The target was a PepSY domain-containing protein from a Nitrososphaerota archaeon: MGYEHSRKEGSSHKQTPGLIDMLRARETTRKFLQQLHSTVIFKDAVLKKNVWEVTMDVGLIEEQLLHVKVDAYTGRILECA

The starting design was an 81-residue minibinder: SSSSTLRKIAIKAFRRKIKIAKKVGNERLASILEYFLKKLEGESEDVKVTADVLPDGVQFDIKDKDGNSSVRLPRDADILN

This is the structural model for those sequences.
Amino acid sequence: MGYEHSRKEGSSHKQTPGLIDMLRARETTRKFLQQLHSTVIFKDAVLKKNVWEVTMDVGLIEEQLLHVKVDAYTGRILECA
Amino acid sequence: SSSSTLRKIAIKAFRRKIKIAKKVGNERLASILEYFLKKLEGESEDVKVTADVLPDGVQFDIKDKDGNSSVRLPRDADILN
Repeated sequence: MGYEHSRKEGSSHKQTPGLIDMLRARETTRKFLQQLHSTVIFKDAVLKKNVWEVTMDVGLIEEQLLHVKVDAYTGRILECA
Repeated sequence: SSSSTLRKIAIKAFRRKIKIAKKVGNERLASILEYFLKKLEGESEDVKVTADVLPDGVQFDIKDKDGNSSVRLPRDADILN
């Protein structure tokens, strides 16, 4: 629930109307990759032109990164490489 | 190689779920998933795949020359029960 609320005025973070936020994109990607992998560790997420590019580590012994493109409007999985 | 791999990811996910279904004796589910796996493994390069993450699994939408098909991969827990 809470983290520091007194600092919100200094934030330039804005939620674009109609787009899912980063946390939603991360959880969507985690749930998708959990269909294949027992361990899914978040690494990075970048929003580019209404597409979230989420990077997850699915490796068990050595790092194995997957890059998942998620439609920021619909949450559909568009690509995974 | 490293182009779009969503079709390849879907193939791996279906194979994994089929193995689980057969292990627990759910042959009806295994047969349903095998039918769609054959569509995904077909030789046509015109097969297009998208995915929707749902609370009870992942829905794959498969578009090929015969039209559009939808199939939901259930969660592992739902196959085992």

The site lay between a target helix, carrying T28, K31, F32, Q35 and L36, and a target strand running from R76 to A81. The binder's first helix lay across the target's F32 and L36, its first strand made a backbone hydrogen bond with the target's I77, and its second strand reached F32, Q35 and R76. Nothing was measured in the lab: all structures and outcomes here were computed. Each replacement was made on the working design, meaning the best one so far.

According to the prediction, R16M made the binder worse at holding the target. R16, on the binder's first helix, had donated a hydrogen bond to the backbone of target Q35. Methionine has similar reach but no side-chain donor, which probably explains the loss, although the variant could not be placed reliably.

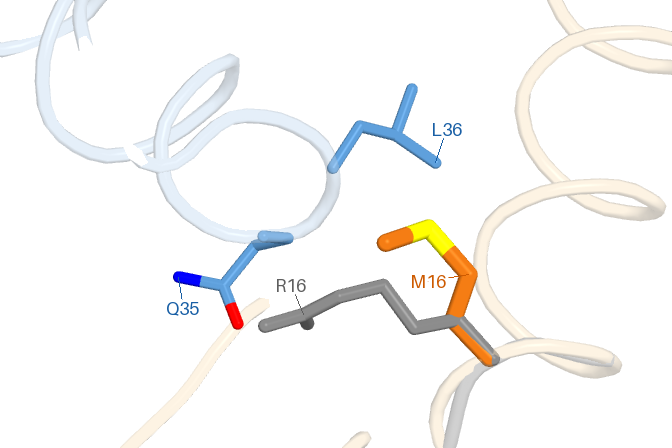
R16M laid onto the earlier pose near target Q35 and L36, with the old side chain gray, the new one orange and target residues blue. These views use one predicted model apiece and draw its polar contacts as dashes; the text follows the consensus of the predictions, so the two can differ.

T50V, on the first strand, was classed as neutral for predicted affinity and was not kept. Threonine had hydrogen-bonded to target R76, and the similarly shaped valine simply rested against it, so that bond appeared dispensable.

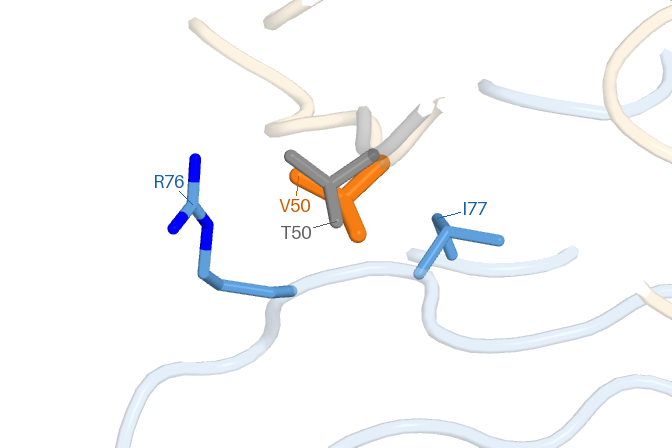
T50V beside target R76 and I77.

With L6I+V53I+F60L, the modelled interaction suffered. All three original binder residues had touched target F32, with L6 also reaching I77 and V53 reaching T28 and K31. The variant had no trustworthy placement. Since all three replacements were hydrophobic, shape seemed to matter around F32, though none could be blamed individually.

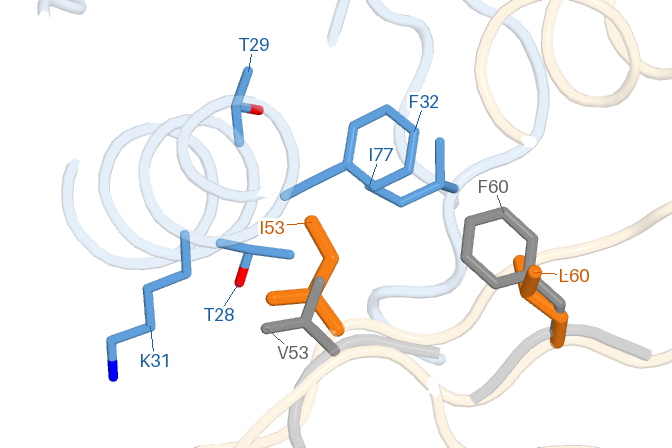
V53I and F60L laid onto the earlier pose, with target T28, T29, K31, F32 and I77.

Compared with the working design, the binder carrying F60Y showed a gain in predicted affinity. On the second strand, phenylalanine had leaned on target F32, whereas tyrosine lay against target Q35 and hydrogen-bonded to it. Binder A13 also gained contact with Q35, while binder K17 lost its bond there. A ring tipped with a hydroxyl plausibly suited this border between an aromatic side chain and an amide. This became the working design.

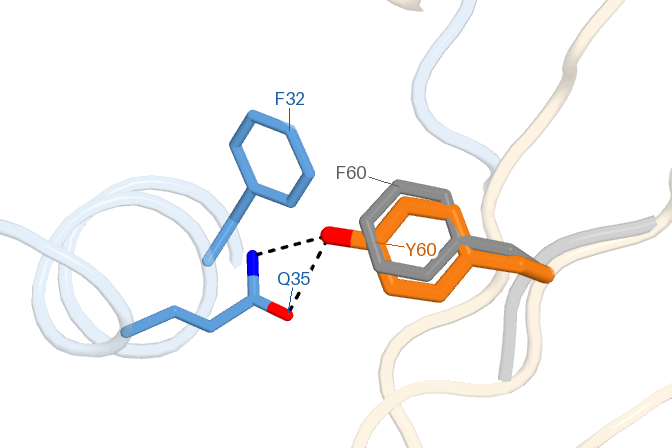
F60Y with target F32 and Q35.

Under S2I+L6K+K12R, binding was predicted to be strongly disfavoured. These first-helix positions had contacted the target at E79, at F32 and I77, and at L36, respectively. No reliable pose emerged. Putting a charged lysine against the hydrophobic F32 and I77 was the likeliest cause, but that replacement was not tested alone.

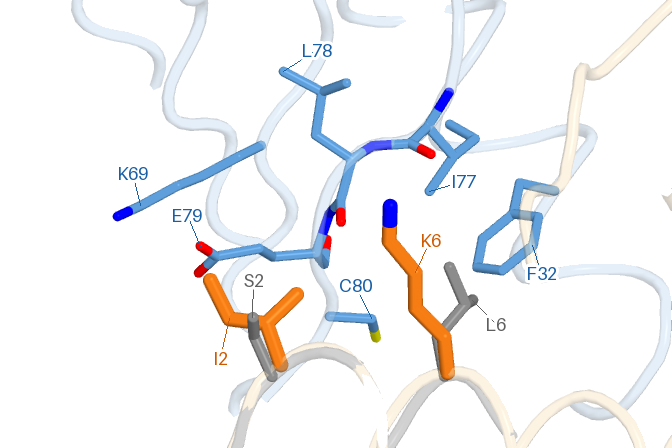
L6K and S2I laid onto the earlier pose, with target F32, K69 and I77 through C80.

S2D left the binder, by the prediction, no better or worse at holding the target, and it was set aside. Serine, at the start of the first helix, had touched target E79, while aspartate found no lasting partner. That peripheral contact apparently counted for little.

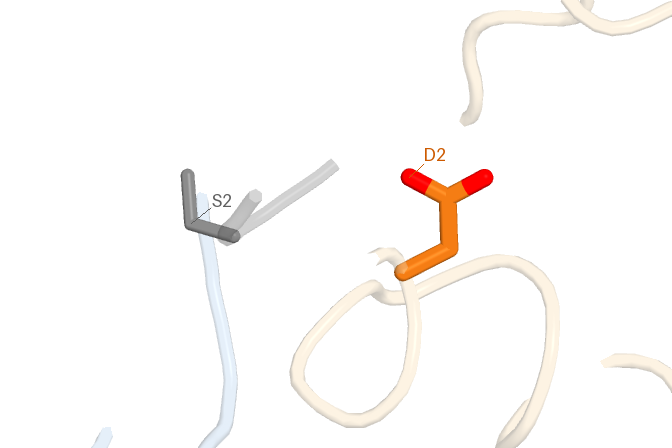
S2D, with the old binder laid onto the new pose.

I9S+K12R+V49I was computed to be strongly affinity-enhancing and became the working design. On the first helix, I9 had packed against target F32 and C80, whereas serine only grazed F32 and L36. R12 kept the lysine's contact with target L36, and position 49, on the first strand, had no steady partner before or after. Binder Y60 stopped packing against Q35 but retained its hydrogen bond. These contacts did not explain so large a gain, and the credit belonged to the set as a whole.

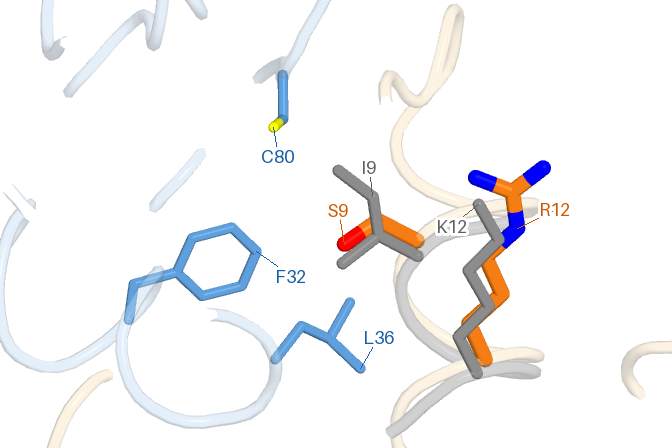
I9S and K12R with target F32, L36 and C80.

With V53G, the predicted interaction suffered badly. This first-strand valine had nestled among target T28, K31, F32 and I77, bridging the helix and strand of the site. Glycine gave no dependable pose, probably because it both emptied that space and loosened the binder's strand.

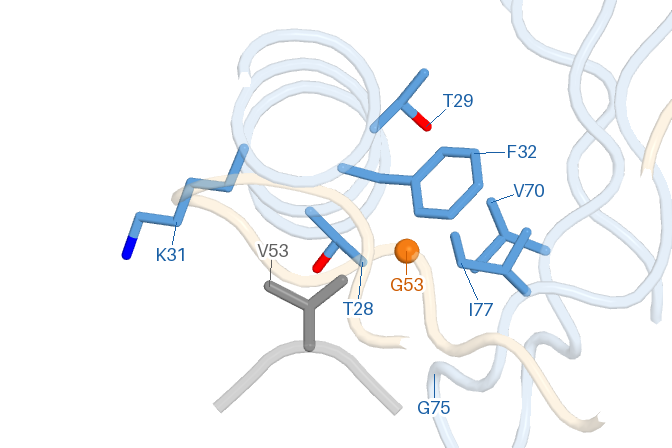
V53G laid onto the earlier pose, with target residues including T28, K31, F32 and I77.

Relative to the working design, D52E+V53I+Y60F showed a large loss of predicted affinity. D52 had rested on target R76, V53 had filled the space beside F32, and Y60 had touched F32 while bonding to Q35. The new arrangement was uncertain. Crowding from the larger side chains or loss of the hydroxyl could each have contributed.

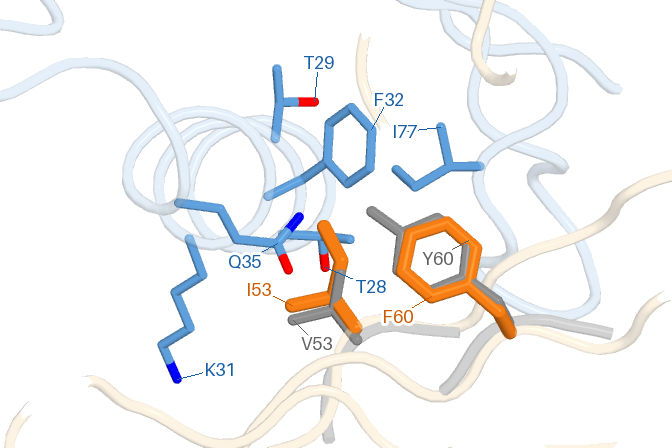
V53I and Y60F laid onto the earlier pose, with target T28, T29, K31, F32, Q35 and I77.

Under S2G, modelled binding was essentially unaffected, and the working design stood. By now serine had no persistent target contact, and glycine merely brushed target E79. As with aspartate, the side chain here seemed to matter little.

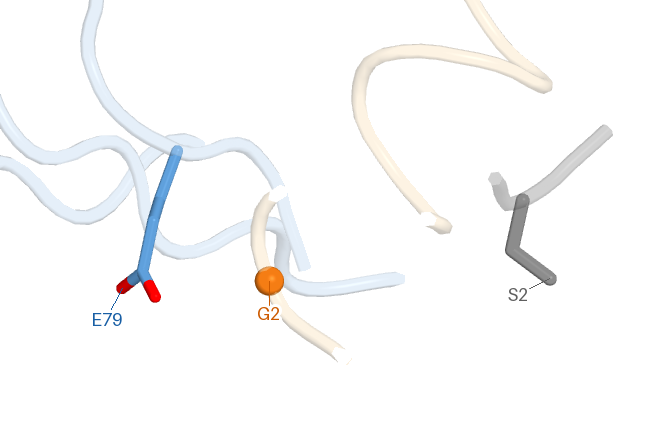
S2G near target E79, with the old binder laid onto the new pose.

According to the prediction, T5I made the binder much worse at holding the target. The first-helix threonine had only skimmed target C80, while isoleucine packed against C80 and A81. The added contact did not account for the loss, though a small polar residue may fit better against the end of the target strand.

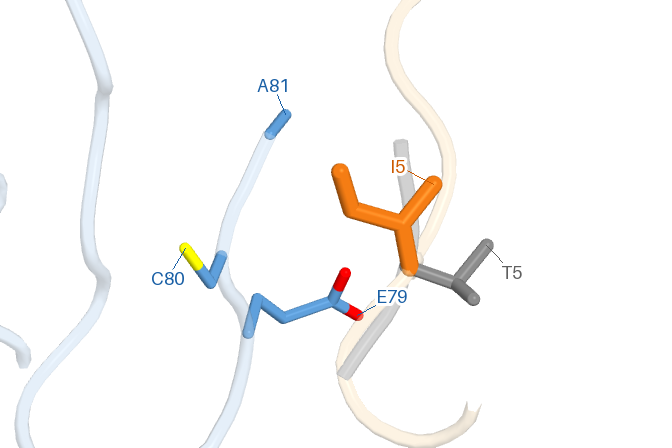
T5I with target E79, C80 and A81.

L6F+A51I+Y60F was classed as sharply reducing predicted affinity. Binder L6 and A51 had both sat against target F32 and I77, with A51 also making the backbone bond to I77, and Y60 had bonded to Q35. The variant could not be positioned with confidence. It may have overfilled the hydrophobic patch while giving up a polar anchor, but these effects could not be separated.

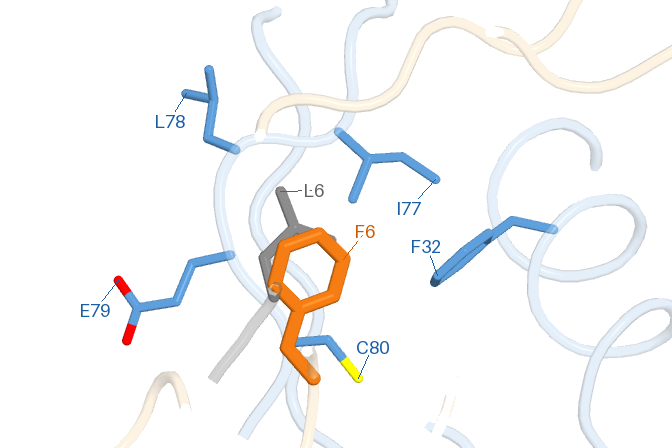
L6F with target F32 and I77 through C80.

With Y60F alone, the computed interaction suffered severely, and no convincing pose remained. This reversion removed only the hydroxyl that had bonded to target Q35, leaving the ring that had touched F32. It pointed to that hydrogen bond as an important anchor, and could have sufficed to explain both earlier losses that included Y60F.

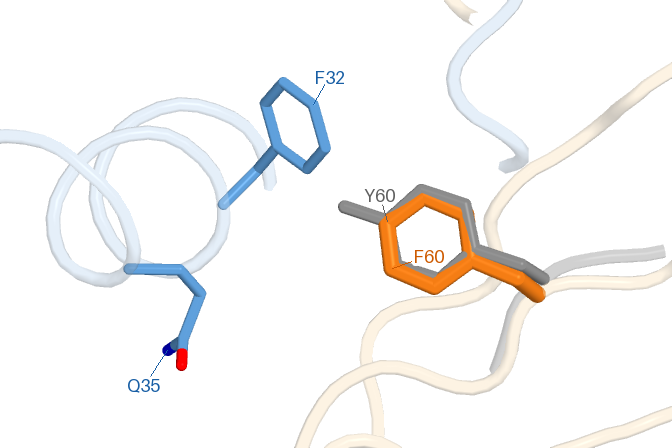
Y60F with target F32 and Q35.

Against the working design, the binder carrying S1T+S3K+R16I showed a loss of predicted affinity. Positions 1 and 3, at the binder's N-terminus, made no stable target contact in either form. Isoleucine at 16 gave up the bond to the backbone of target Q35 for glancing contact with Q35 and L36. This echoed R16M, making position 16 the most plausible cause.

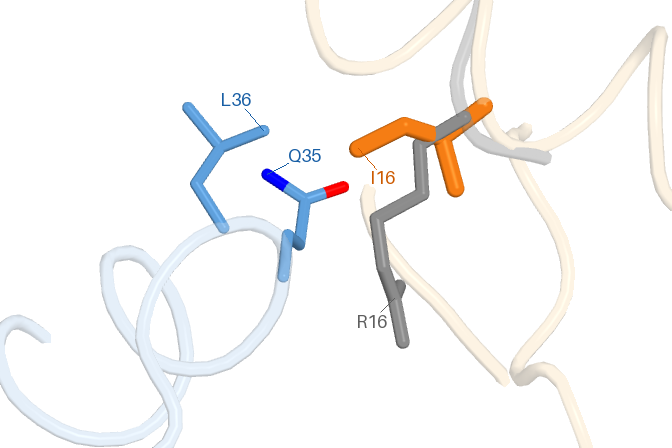
R16I with target Q35 and L36.

Under D52R, binding was predicted to be about unchanged, so aspartate stayed. The new first-strand arginine still lay against target R76 despite their like charges, and binder V53 lost its contact with I77. Tolerance of a charge reversal suggested that electrostatics mattered little here, perhaps because water screened the flexible side chains.

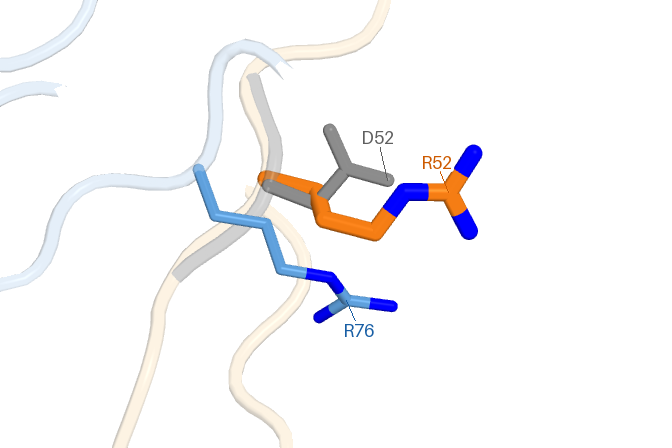
D52R beside target R76.

S4V+R12K+I49L made the binder better at holding the target in the prediction, and all three replacements were carried forward. Position 12, back to lysine, still rested on target L36, while positions 4 and 49 had no regular target contact before or after. The contacts offered no explanation. An effect on the binder's own fold was possible, but could not be assigned to any one replacement.

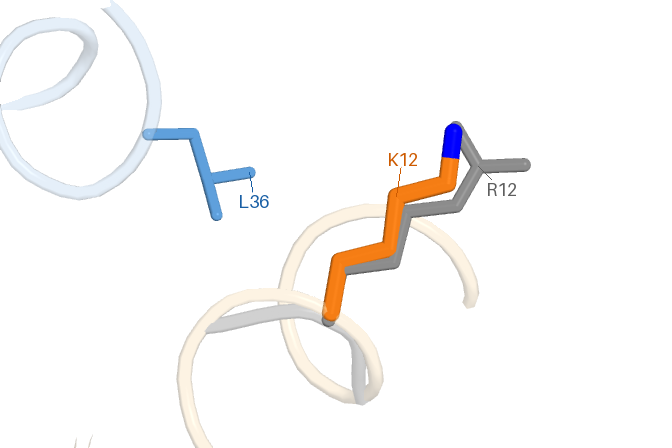
R12K beside target L36.

D61L, on the second strand, came out as affinity-neutral in the calculation and was not adopted. Aspartate had formed a salt bridge with target R76, which leucine scarcely reached. As at binder positions 50 and 52, a favourable polar partner for R76 seemed optional.

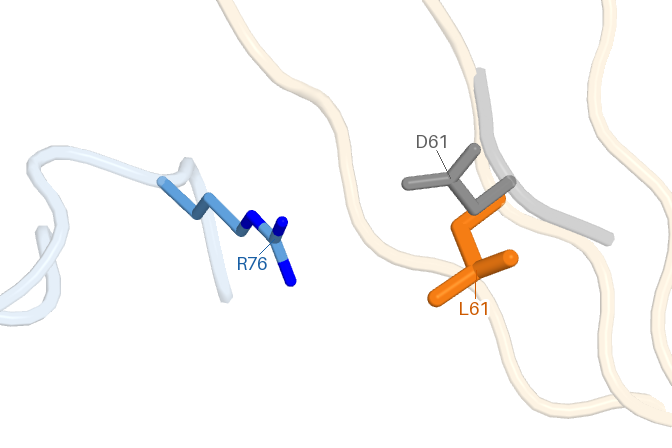
D61L beside target R76.

With V58L, the modelled interaction suffered greatly. The second-strand valine had sat against target Q35, and the leucine variant had no well-defined placement. Leucine is longer and lacks the beta branching that suits strands, so it may have crowded Q35 or disturbed the strand carrying Y60.

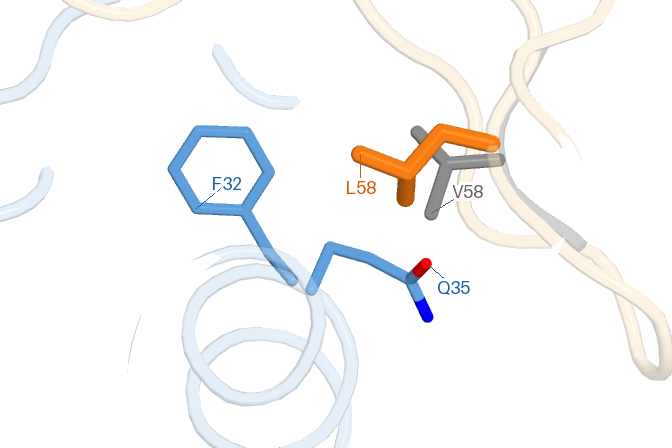
V58L with target F32 and Q35.

Compared with the working design, the binder carrying A51Y showed a steep loss of predicted affinity. Alanine had tucked its methyl group against target F32 and I77 while its backbone bonded to I77. No credible pose was found with tyrosine, whose ring was probably too large to let the two strands pair.

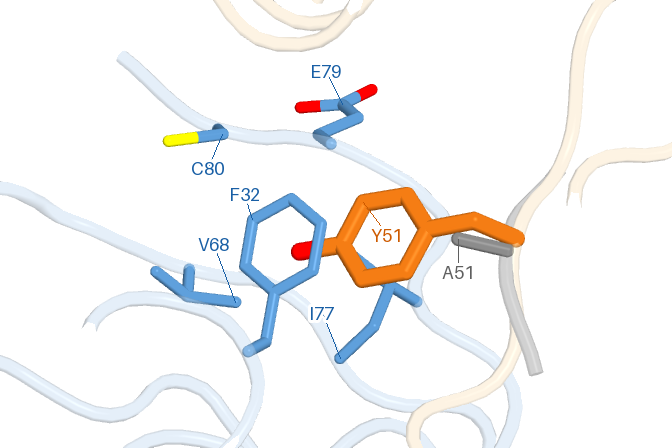
A51Y laid onto the earlier pose, with target F32, V68, I77, E79 and C80.

The best design overall carried S4V+I9S+V49L+F60Y relative to the start and was predicted to bind far better: SSSVTLRKSAIKAFRRKIKIAKKVGNERLASILEYFLKKLEGESEDVKLTADVLPDGVQYDIKDKDGNSSVRLPRDADILN

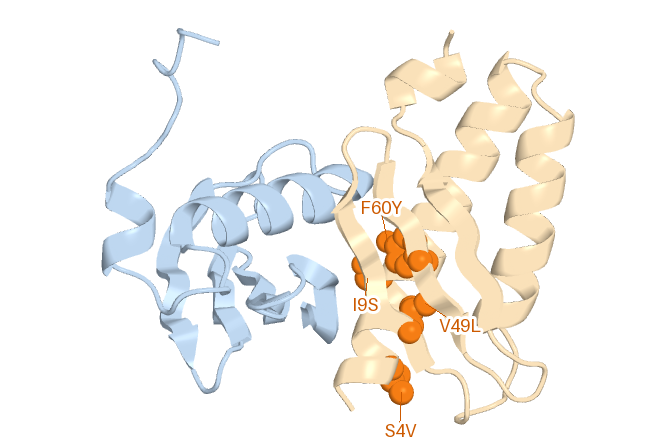
The whole final complex, with the target pale blue, the binder pale orange and side chains that differ from the start as orange spheres.

Taken together, the predictions favoured a binder that fitted closely around the target's F32 and I77 and made hydrogen bonds to its Q35. The clearest preference was for tyrosine at binder position 60, with its ring on F32 and its hydroxyl on Q35, supported by arginine at 16 bonding to the Q35 backbone. The strands called for compact hydrophobic side chains: alanine at 51, where the backbones paired, and valine at 53 and 58. Leucine at 6 completed the hydrophobic patch, although it was only ever replaced alongside other residues. Binder A13 and either lysine or arginine at 12 covered target L36, and threonine was preferred to isoleucine at 5.

Binder position 2 and the positions facing target R76, namely 50, 52 and 61, each tolerated single replacements without gain. The new residues at 4, 9 and 49 arrived in groups, so their individual worth remained unknown. What the predictions argued against was removing the hydrogen-bonding groups at 60 or 16, adding bulk at 5, 51 or 58, stripping the side chain from 53 and, more tentatively, placing a charge at 6.